# Side-chain swaps in a minibinder against a Bacteroidota nucleotidyl transferase domain

The target was a polymerase nucleotidyl transferase domain-containing protein from Bacteroidota.

Target sequence: MSRQEVEHIILNFLKSYNMKRIGIFGSYARNENNQDSDIDILVKFKNTPSLLQLIKIENELSEKLGFKVDLITEGSLKNKRIKEQIKNDLKIIYYA

Starting minibinder, 63 residues: GEEFEPKLEGDPYSREEYREYMRILRILYKNPGQREIFRRLLKKFAIAFGFESPDILLAIVEQ

Computed backbone of the complex, before any changes:
Amino acid sequence: MSRQEVEHIILNFLKSYNMKRIGIFGSYARNENNQDSDIDILVKFKNTPSLLQLIKIENELSEKLGFKVDLITEGSLKNKRIKEQIKNDLKIIYYA
Amino acid sequence: GEEFEPKLEGDPYSREEYREYMRILRILYKNPGQREIFRRLLKKFAIAFGFESPDILLAIVEQ
């Protein structure tokens, strides 16, 4: 599956949840991923879901992609060091 | 984008939400059939509330 196809699936799936922004970061964004790597996705919802709802969305997307997905909301990033590391890798694929 | 970098803003999680998620984690911890959802929630809780790792939060849950 091409990276363009992966991004298309992510976009189509997540758009149904009223997104403001979607980005990919981490090893996938750096082209350093392998079969065991998660696809790291940073999201901003218009209405932030509960952590349990986020896990449900994450599992559904993982099943659709055939890859493990780690879905992180922008608002949950409290650690400034981690936040800066994510910004360095971040590839925005959607703006509302 | 090169024009404007989005500002990453924190979602406010209240003390009440912290207690509710901690309660849920302790329930899930005691249920061996729900280990995967426990692990996922532990990670997301740790990130959302600024723990350095899920292991620190796990130690609190096990207390």

Every structure and every verdict on binding here was computed, not measured.

The site on the target included a helix bearing hydrophobic Leu51, Leu52, Leu54 and Ile55, followed by polar Glu58 and Asn59. Beside it lay a strand carrying Asp70, Leu71 and Ile72, then helical Gly75 and Ser76, with loops contributing Thr48 to Ser50 and Lys78. The binder faced this surface mainly with its second helix, joined by Tyr21 from its first helix and by loop residues.

Each swap below was made in the binder, on the working design, meaning the best one so far.

## Design 1: Glu9→Leu

As a variant of the starting design, Glu9→Leu was predicted to be about as effective a binder. Glu9, in a binder loop, had only grazed target Gly75, and leucine found no lasting partner. A hydrophobic side chain generally needs a surface to bury against before it can help. The starting design remained the working design.

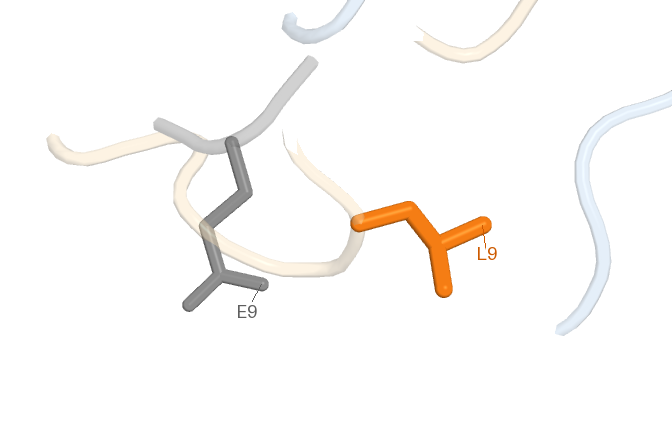
Glu9→Leu, with the old binder laid onto the new pose, the old side chain gray and the new one orange; target residues, blue in close-ups, are too distant to appear. Dashes in these pictures mark polar contacts in a single prediction; a bond that most other predictions lack is treated as absent in the text.

## Design 2: Arg40→Tyr

Relative to the working design, Arg40→Tyr weakened the predicted association. Arg40, on the binder's second helix, had rested against target Ile55 and formed a salt bridge with target Glu58. The variant could not be placed reliably, so its contacts were unknown. A rigid, neutral ring was presumably a poor substitute for a flexible, positive chain, and the swap was dropped.

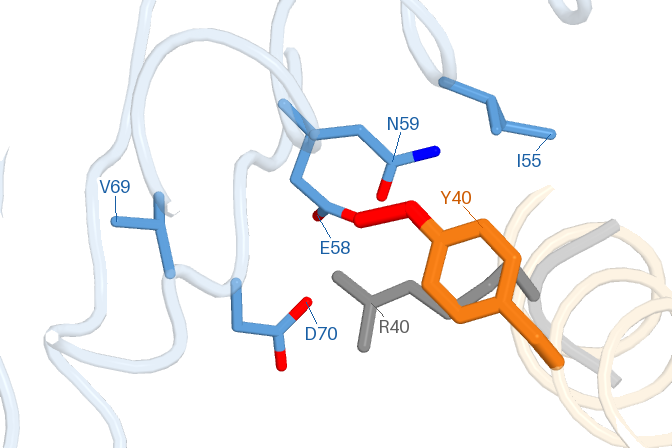
Arg40→Tyr, with target Ile55, Glu58, Asn59, Val69 and Asp70.

## Design 3: Gly10→Glu + Ile47→Leu

Owing to Gly10→Glu + Ile47→Leu, the modelled complex strengthened. On the binder's second helix, Ile47 had leaned on target Ser76, whereas Leu47 also reached target Ile72, Leu77 and Ile82. Binder loop position 10 merely traded a glancing contact with target Gly75 for one with Lys78.

Leucine branches farther from the backbone than isoleucine, which may have suited this hydrophobic patch, although the paired swaps left the credit unassigned. Both entered the working design.

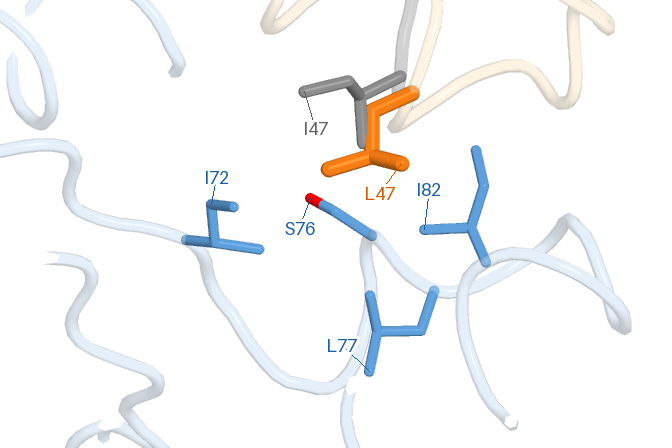
Ile47→Leu, with target Ile72, Ser76, Leu77 and Ile82.

## Design 4: Glu9→Gly + Gly50→Asp

With Glu9→Gly + Gly50→Asp, the binder was predicted to hold the target about as firmly. In the working design, binder Glu9 now formed salt bridges with the target's Lys20 and Lys44, which glycine gave up. Binder Glu10 took over the latter bridge, while Asp50, in another binder loop, settled against target Lys78. Gains and losses may have cancelled, and neither swap was kept.

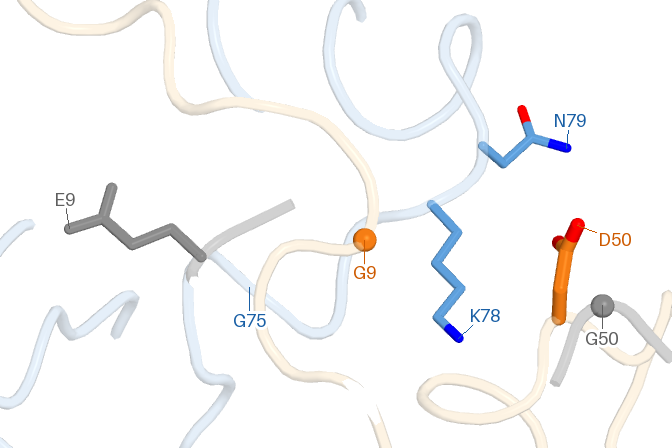
Glu9→Gly + Gly50→Asp, with the old binder laid onto the new pose beside target Gly75, Lys78 and Asn79.

## Design 5: Phe45→Val

The Phe45→Val variant, modelled with the target, was seemingly a stronger binder. Both side chains at this second-helix position only brushed target Leu51. Around them, binder Lys44 gained contact with that leucine while binder Leu41 and Ala48 lost it. The smaller residue may have let the helix settle differently, but the contacts did not clearly explain the gain. Val45 was carried forward.

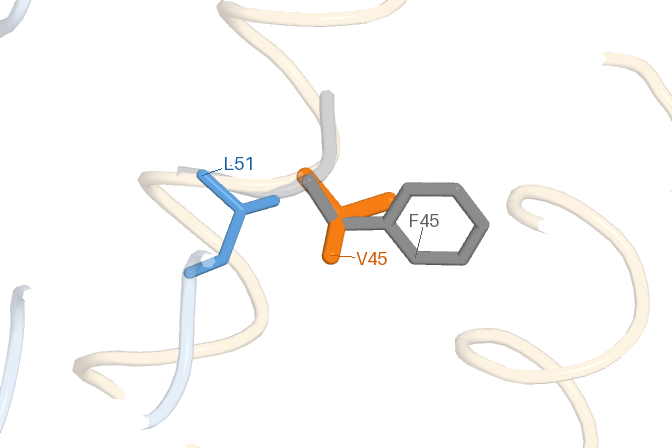
Phe45→Val, with target Leu51.

## Design 6: Leu47→Asn

Introduced into the working design, Leu47→Asn impaired predicted binding. Binder Leu47 had nestled against target Ile72, Ser76 and Ile82, whereas asparagine only skimmed Ile72, Ser76 and Lys78. The two side chains are similar in size and branching, so the loss suggested that this patch favored hydrocarbon over a polar amide. Leu47 stayed.

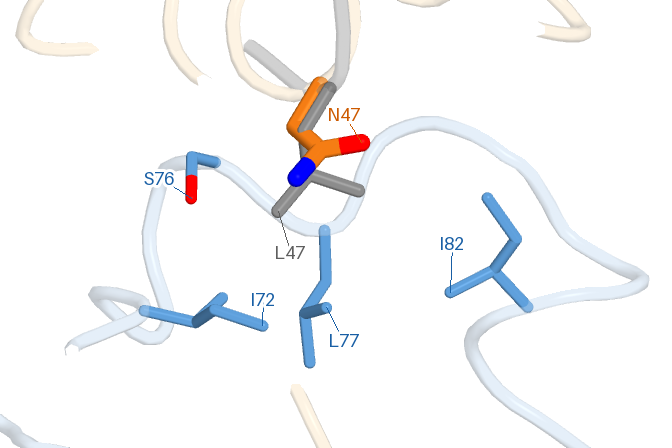
Leu47→Asn, with target Ile72, Ser76, Leu77 and Ile82.

## Design 7: Leu41→Trp + Glu52→His

As a variant of the working design, Leu41→Trp + Glu52→His was predicted to be a far weaker binder. Leu41, on the binder's second helix, had lain against target Leu52 and Ile55. Binder loop residue Glu52 had made a hydrogen bond to target Asn79 and a salt bridge with target Arg81. No dependable pose emerged for the variant. Tryptophan's bulk, the lost negative charge or both could have been responsible, and the pair was discarded.

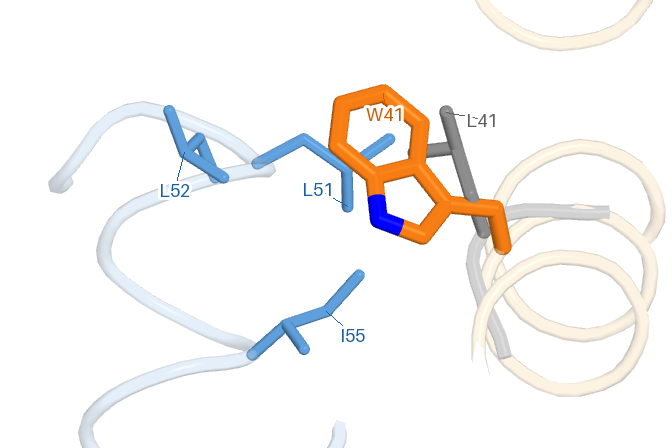
Leu41→Trp, with target Leu51, Leu52 and Ile55.

## Design 8: Tyr13→Ser + Gly50→Gln

Relative to the working design, Tyr13→Ser + Gly50→Gln weakened the computed association. Binder loop residue Tyr13 had covered target Leu51, but serine made no stable contact. Although binder Gln50 reached target Lys78, the pose shifted and other contacts disappeared, including binder Asp11's salt bridge to that lysine. Losing the ring was a plausible cause, though not an isolated one. Neither swap was retained.

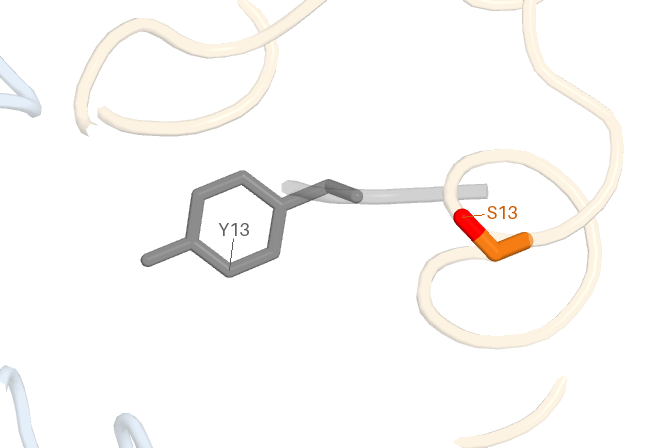
Tyr13→Ser, with the old binder laid onto the new pose and no target residue near enough to draw.

## Design 9: Gln34→Phe

After Gln34→Phe, the modelled complex stayed about as strong as before. Neither residue at this binder loop position engaged the target steadily, so the ring apparently had nothing to bind. Elsewhere, binder Asp11 exchanged target Lys78 for target Lys44 and Thr48, with no evident benefit. The working design kept Gln34.

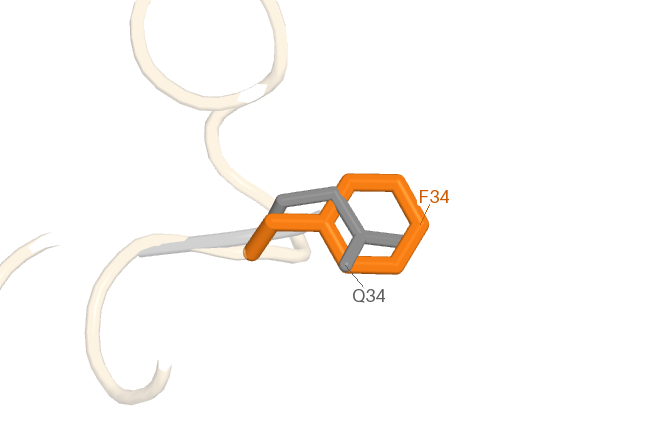
Gln34→Phe, with no target residue near enough to draw.

## Design 10: Leu41→Thr

With Leu41→Thr, the binder was predicted to hold the target far less firmly. Threonine kept the contact with target Ile55 but lost target Leu52. The pose moved, and binder Arg40 also came away from Ile55. Threonine is shorter, more polar and less at home in a helix than leucine, and any of these traits may have mattered. The swap was rejected.

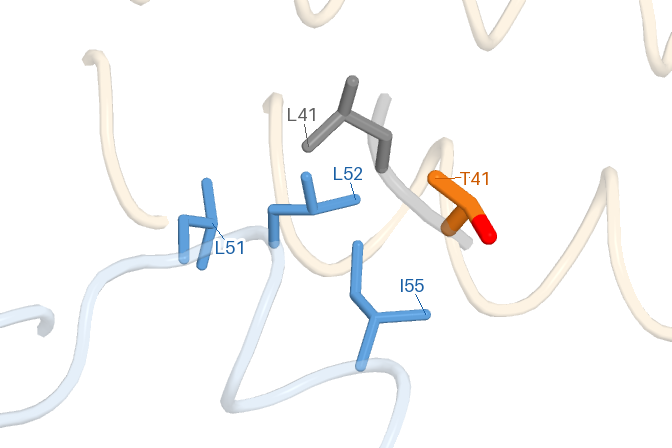
Leu41→Thr, with target Leu51, Leu52 and Ile55.

## Design 11: Lys44→Arg

The Lys44→Arg variant, modelled with the target, appeared to be a far weaker binder. From the binder's second helix, Lys44 had run along target Leu51, Leu54 and Ile55, formed salt bridges with Glu58 and Asp70, and hydrogen-bonded to the Leu71 backbone.

Arginine preserved those polar links but lost contact with target Leu54 and Ile55. Charge alone was apparently insufficient, perhaps because arginine's broad, flat tip fitted less snugly than lysine's compact one. Lys44 stayed.

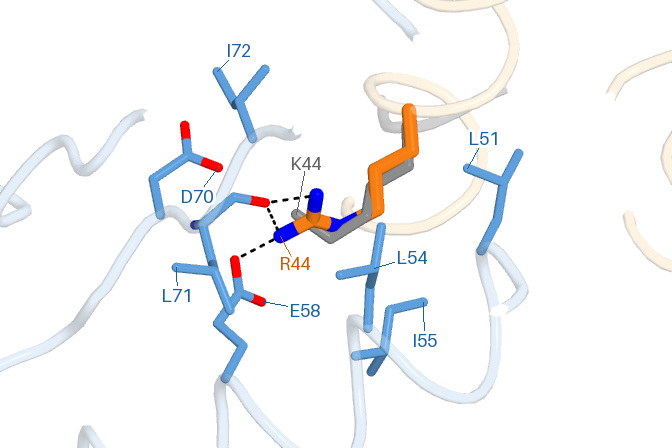
Lys44→Arg, with target Leu51, Leu54, Ile55, Glu58, Asp70, Leu71 and Ile72.

## Design 12: Leu41→Arg

Placed in the working design, Leu41→Arg severely impaired predicted binding. Where leucine had met target Leu52 and Ile55, arginine yielded no trustworthy arrangement of the complex. Burying a charge against hydrocarbon is costly, which probably compounded the mismatch in shape. Leu41 was retained.

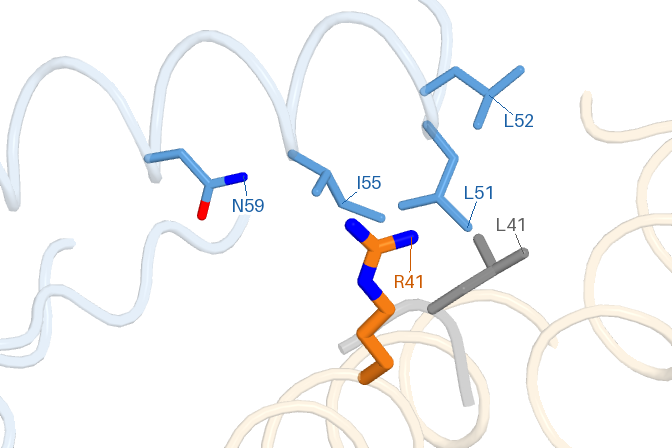
Leu41→Arg, with target Leu51, Leu52, Ile55 and Asn59.

## Design 13: Arg40→Phe + Phe51→Thr

As a variant of the working design, Arg40→Phe + Phe51→Thr was expected to be a much weaker binder. Binder Arg40 had contacted target Ile55 and paired with Glu58, while binder loop residue Phe51 had lightly touched target Asn79 and Ile82. The variant's pose was uncertain. The result echoed that of tyrosine at position 40, but Thr51 could also have contributed. Both swaps were dropped.

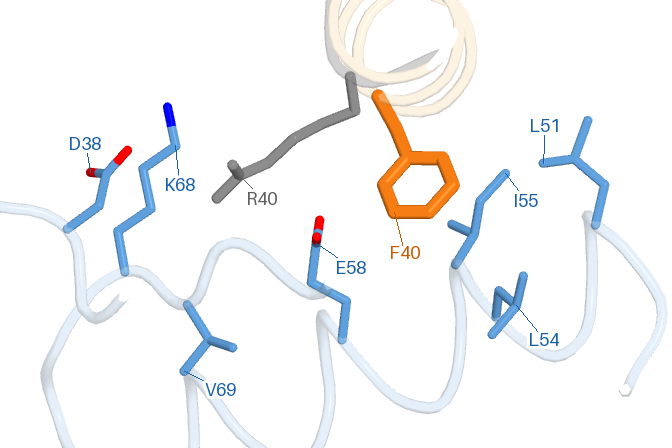
Arg40→Phe, with target residues including Leu51, Leu54, Ile55 and Glu58.

## Design 14: Tyr13→Glu

Relative to the working design, Tyr13→Glu greatly weakened the predicted association. The binder lost the ring that had rested on target Leu51, and it could no longer be positioned with confidence. Together with the serine variant, this single swap suggested that the loop needed a large, uncharged side chain against that leucine. Tyr13 stayed.

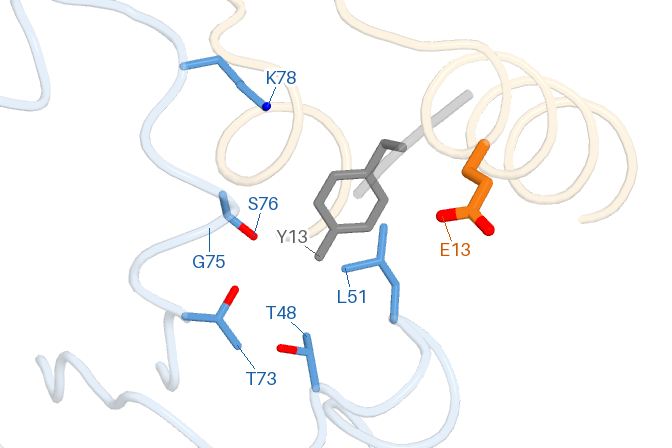
Tyr13→Glu, with the variant laid onto the earlier design's pose beside target Thr48, Leu51, Thr73, Gly75, Ser76 and Lys78.

## Design 15: Arg40→Lys

Owing to Arg40→Lys, the modelled complex strengthened. Lysine kept the contact with target Ile55 but replaced the salt bridge to target Glu58 with a hydrogen bond to Asn59. Binder Ile37 also came to rest on target Ile55.

Unlike the aromatic replacements, lysine remained flexible and positive, and its slimmer tip may have allowed closer packing nearby. Lys40 joined the working design.

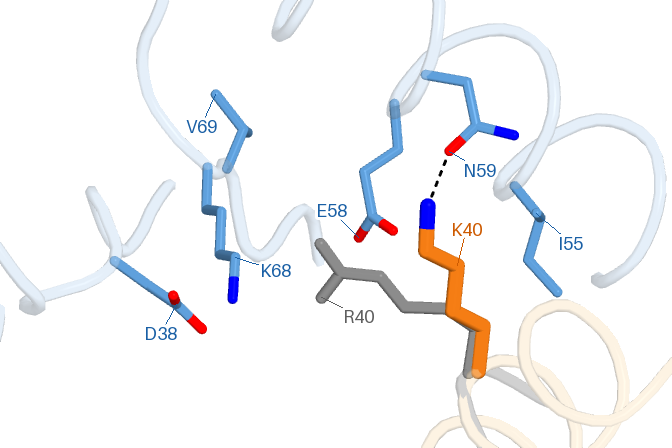
Arg40→Lys, with target residues including Ile55, Glu58 and Asn59.

## Design 16: Leu41→Phe + Ala48→Met

With Leu41→Phe + Ala48→Met, the binder was predicted to hold the target much less firmly. Binder Phe41 touched target Leu51 as well as Leu52 and Ile55. Farther along the helix, Met48 kept alanine's contacts with target Leu51 and Ser76, while its backbone hydrogen bond moved from target Lys78 to Ser76.

However, binder Asp11, Pro12 and Tyr13 lost their respective contacts with target Lys78, Thr48 and Leu51. The added bulk may have crowded that loop away, though neither swap could be blamed alone. Both were discarded.

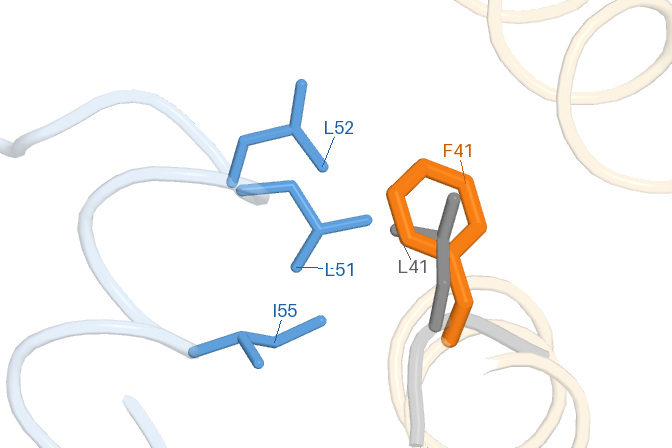
Leu41→Phe, with target Leu51, Leu52 and Ile55.

## Design 17: Asp11→Ser + Ile37→Leu

The Asp11→Ser + Ile37→Leu variant, modelled with the target, was seemingly a stronger binder. In the binder's loop, Ser11 surrendered the salt bridge to target Lys78 and found no steady replacement. On the second helix, Leu37 met target Ile55 as isoleucine had.

The pose shifted, and binder Tyr13 hydrogen-bonded to the backbone of target Pro49 instead of to Thr73. Binder Pro12 left target Thr48, and binder Leu47 left target Ile82. A better overall seating was possible, but the contacts singled out neither swap. Both were carried forward.

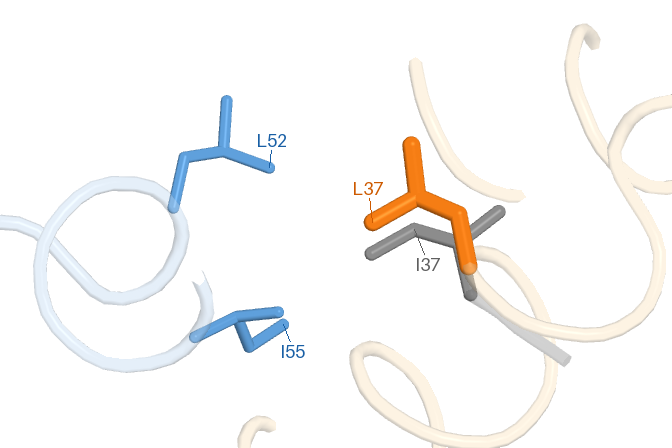
Ile37→Leu, with target Leu52 and Ile55.

## Design 18: Lys44→Ser

Introduced into the working design, Lys44→Ser sharply impaired predicted binding. Serine still touched target Leu51 but lost Leu54 and Ile55, the salt bridges to Glu58 and Asp70, and the hydrogen bond to the Leu71 backbone. Binder Lys40 picked up a bridge to target Glu58, apparently too little to replace the missing reach and charge. The swap was not kept.

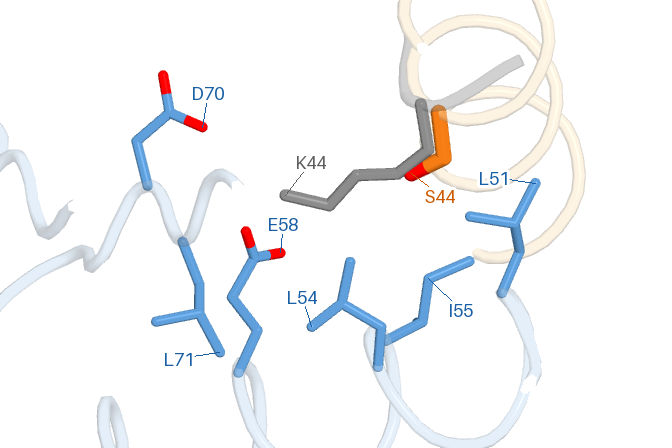
Lys44→Ser, with target Leu51, Leu54, Ile55, Glu58, Asp70 and Leu71.

## The final design

The best overall was design 17, predicted to bind far better than the start. It carried Gly10→Glu + Asp11→Ser + Ile37→Leu + Arg40→Lys + Phe45→Val + Ile47→Leu, and its interface was modelled with confidence.

Final sequence: GEEFEPKLEESPYSREEYREYMRILRILYKNPGQRELFRKLLKKVALAFGFESPDILLAIVEQ

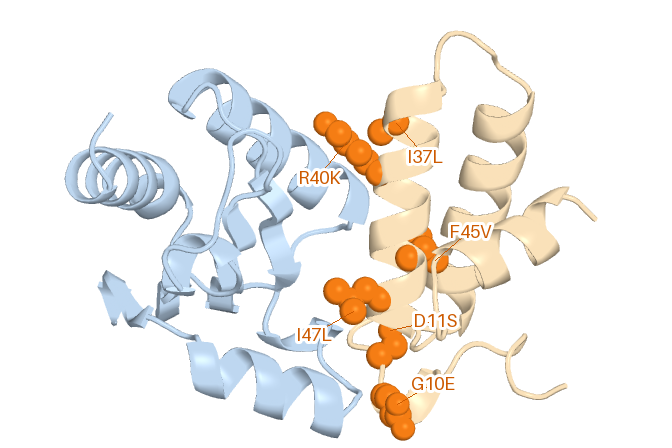
The whole final complex, with the target pale blue, the binder pale orange and the side chains that differ from the start as orange spheres.

## What this target wants from a binder

The predictions favored a helix fitted closely to the target's hydrophobic patch around Leu51 and Ile55. At binder position 41 they preferred leucine, against target Leu52 and Ile55. At 44 they preferred lysine, whose stem crossed the patch and whose tip reached target Glu58, Asp70 and the Leu71 backbone. Lysine also fared best at binder position 40, leucine at 47 beside target Ile72 and Ser76, and tyrosine at 13 over target Leu51. Valine outperformed phenylalanine at 45.

Binder Tyr21 and Ala48 against target Leu51, Leu37 against target Ile55, and Lys43 paired with target Asp70 supported the modelled interface, though none was tested alone. Swaps at binder loop positions 9, 34 and 50 brought no predicted gain.

The predictions argued against aromatic rings at binder position 40, polar or charged residues at 41 and probably bulky ones too, a polar amide at 47, and removal of the ring at 13. They also strongly disfavored replacing binder Lys44, whether with a small serine or a like-charged arginine.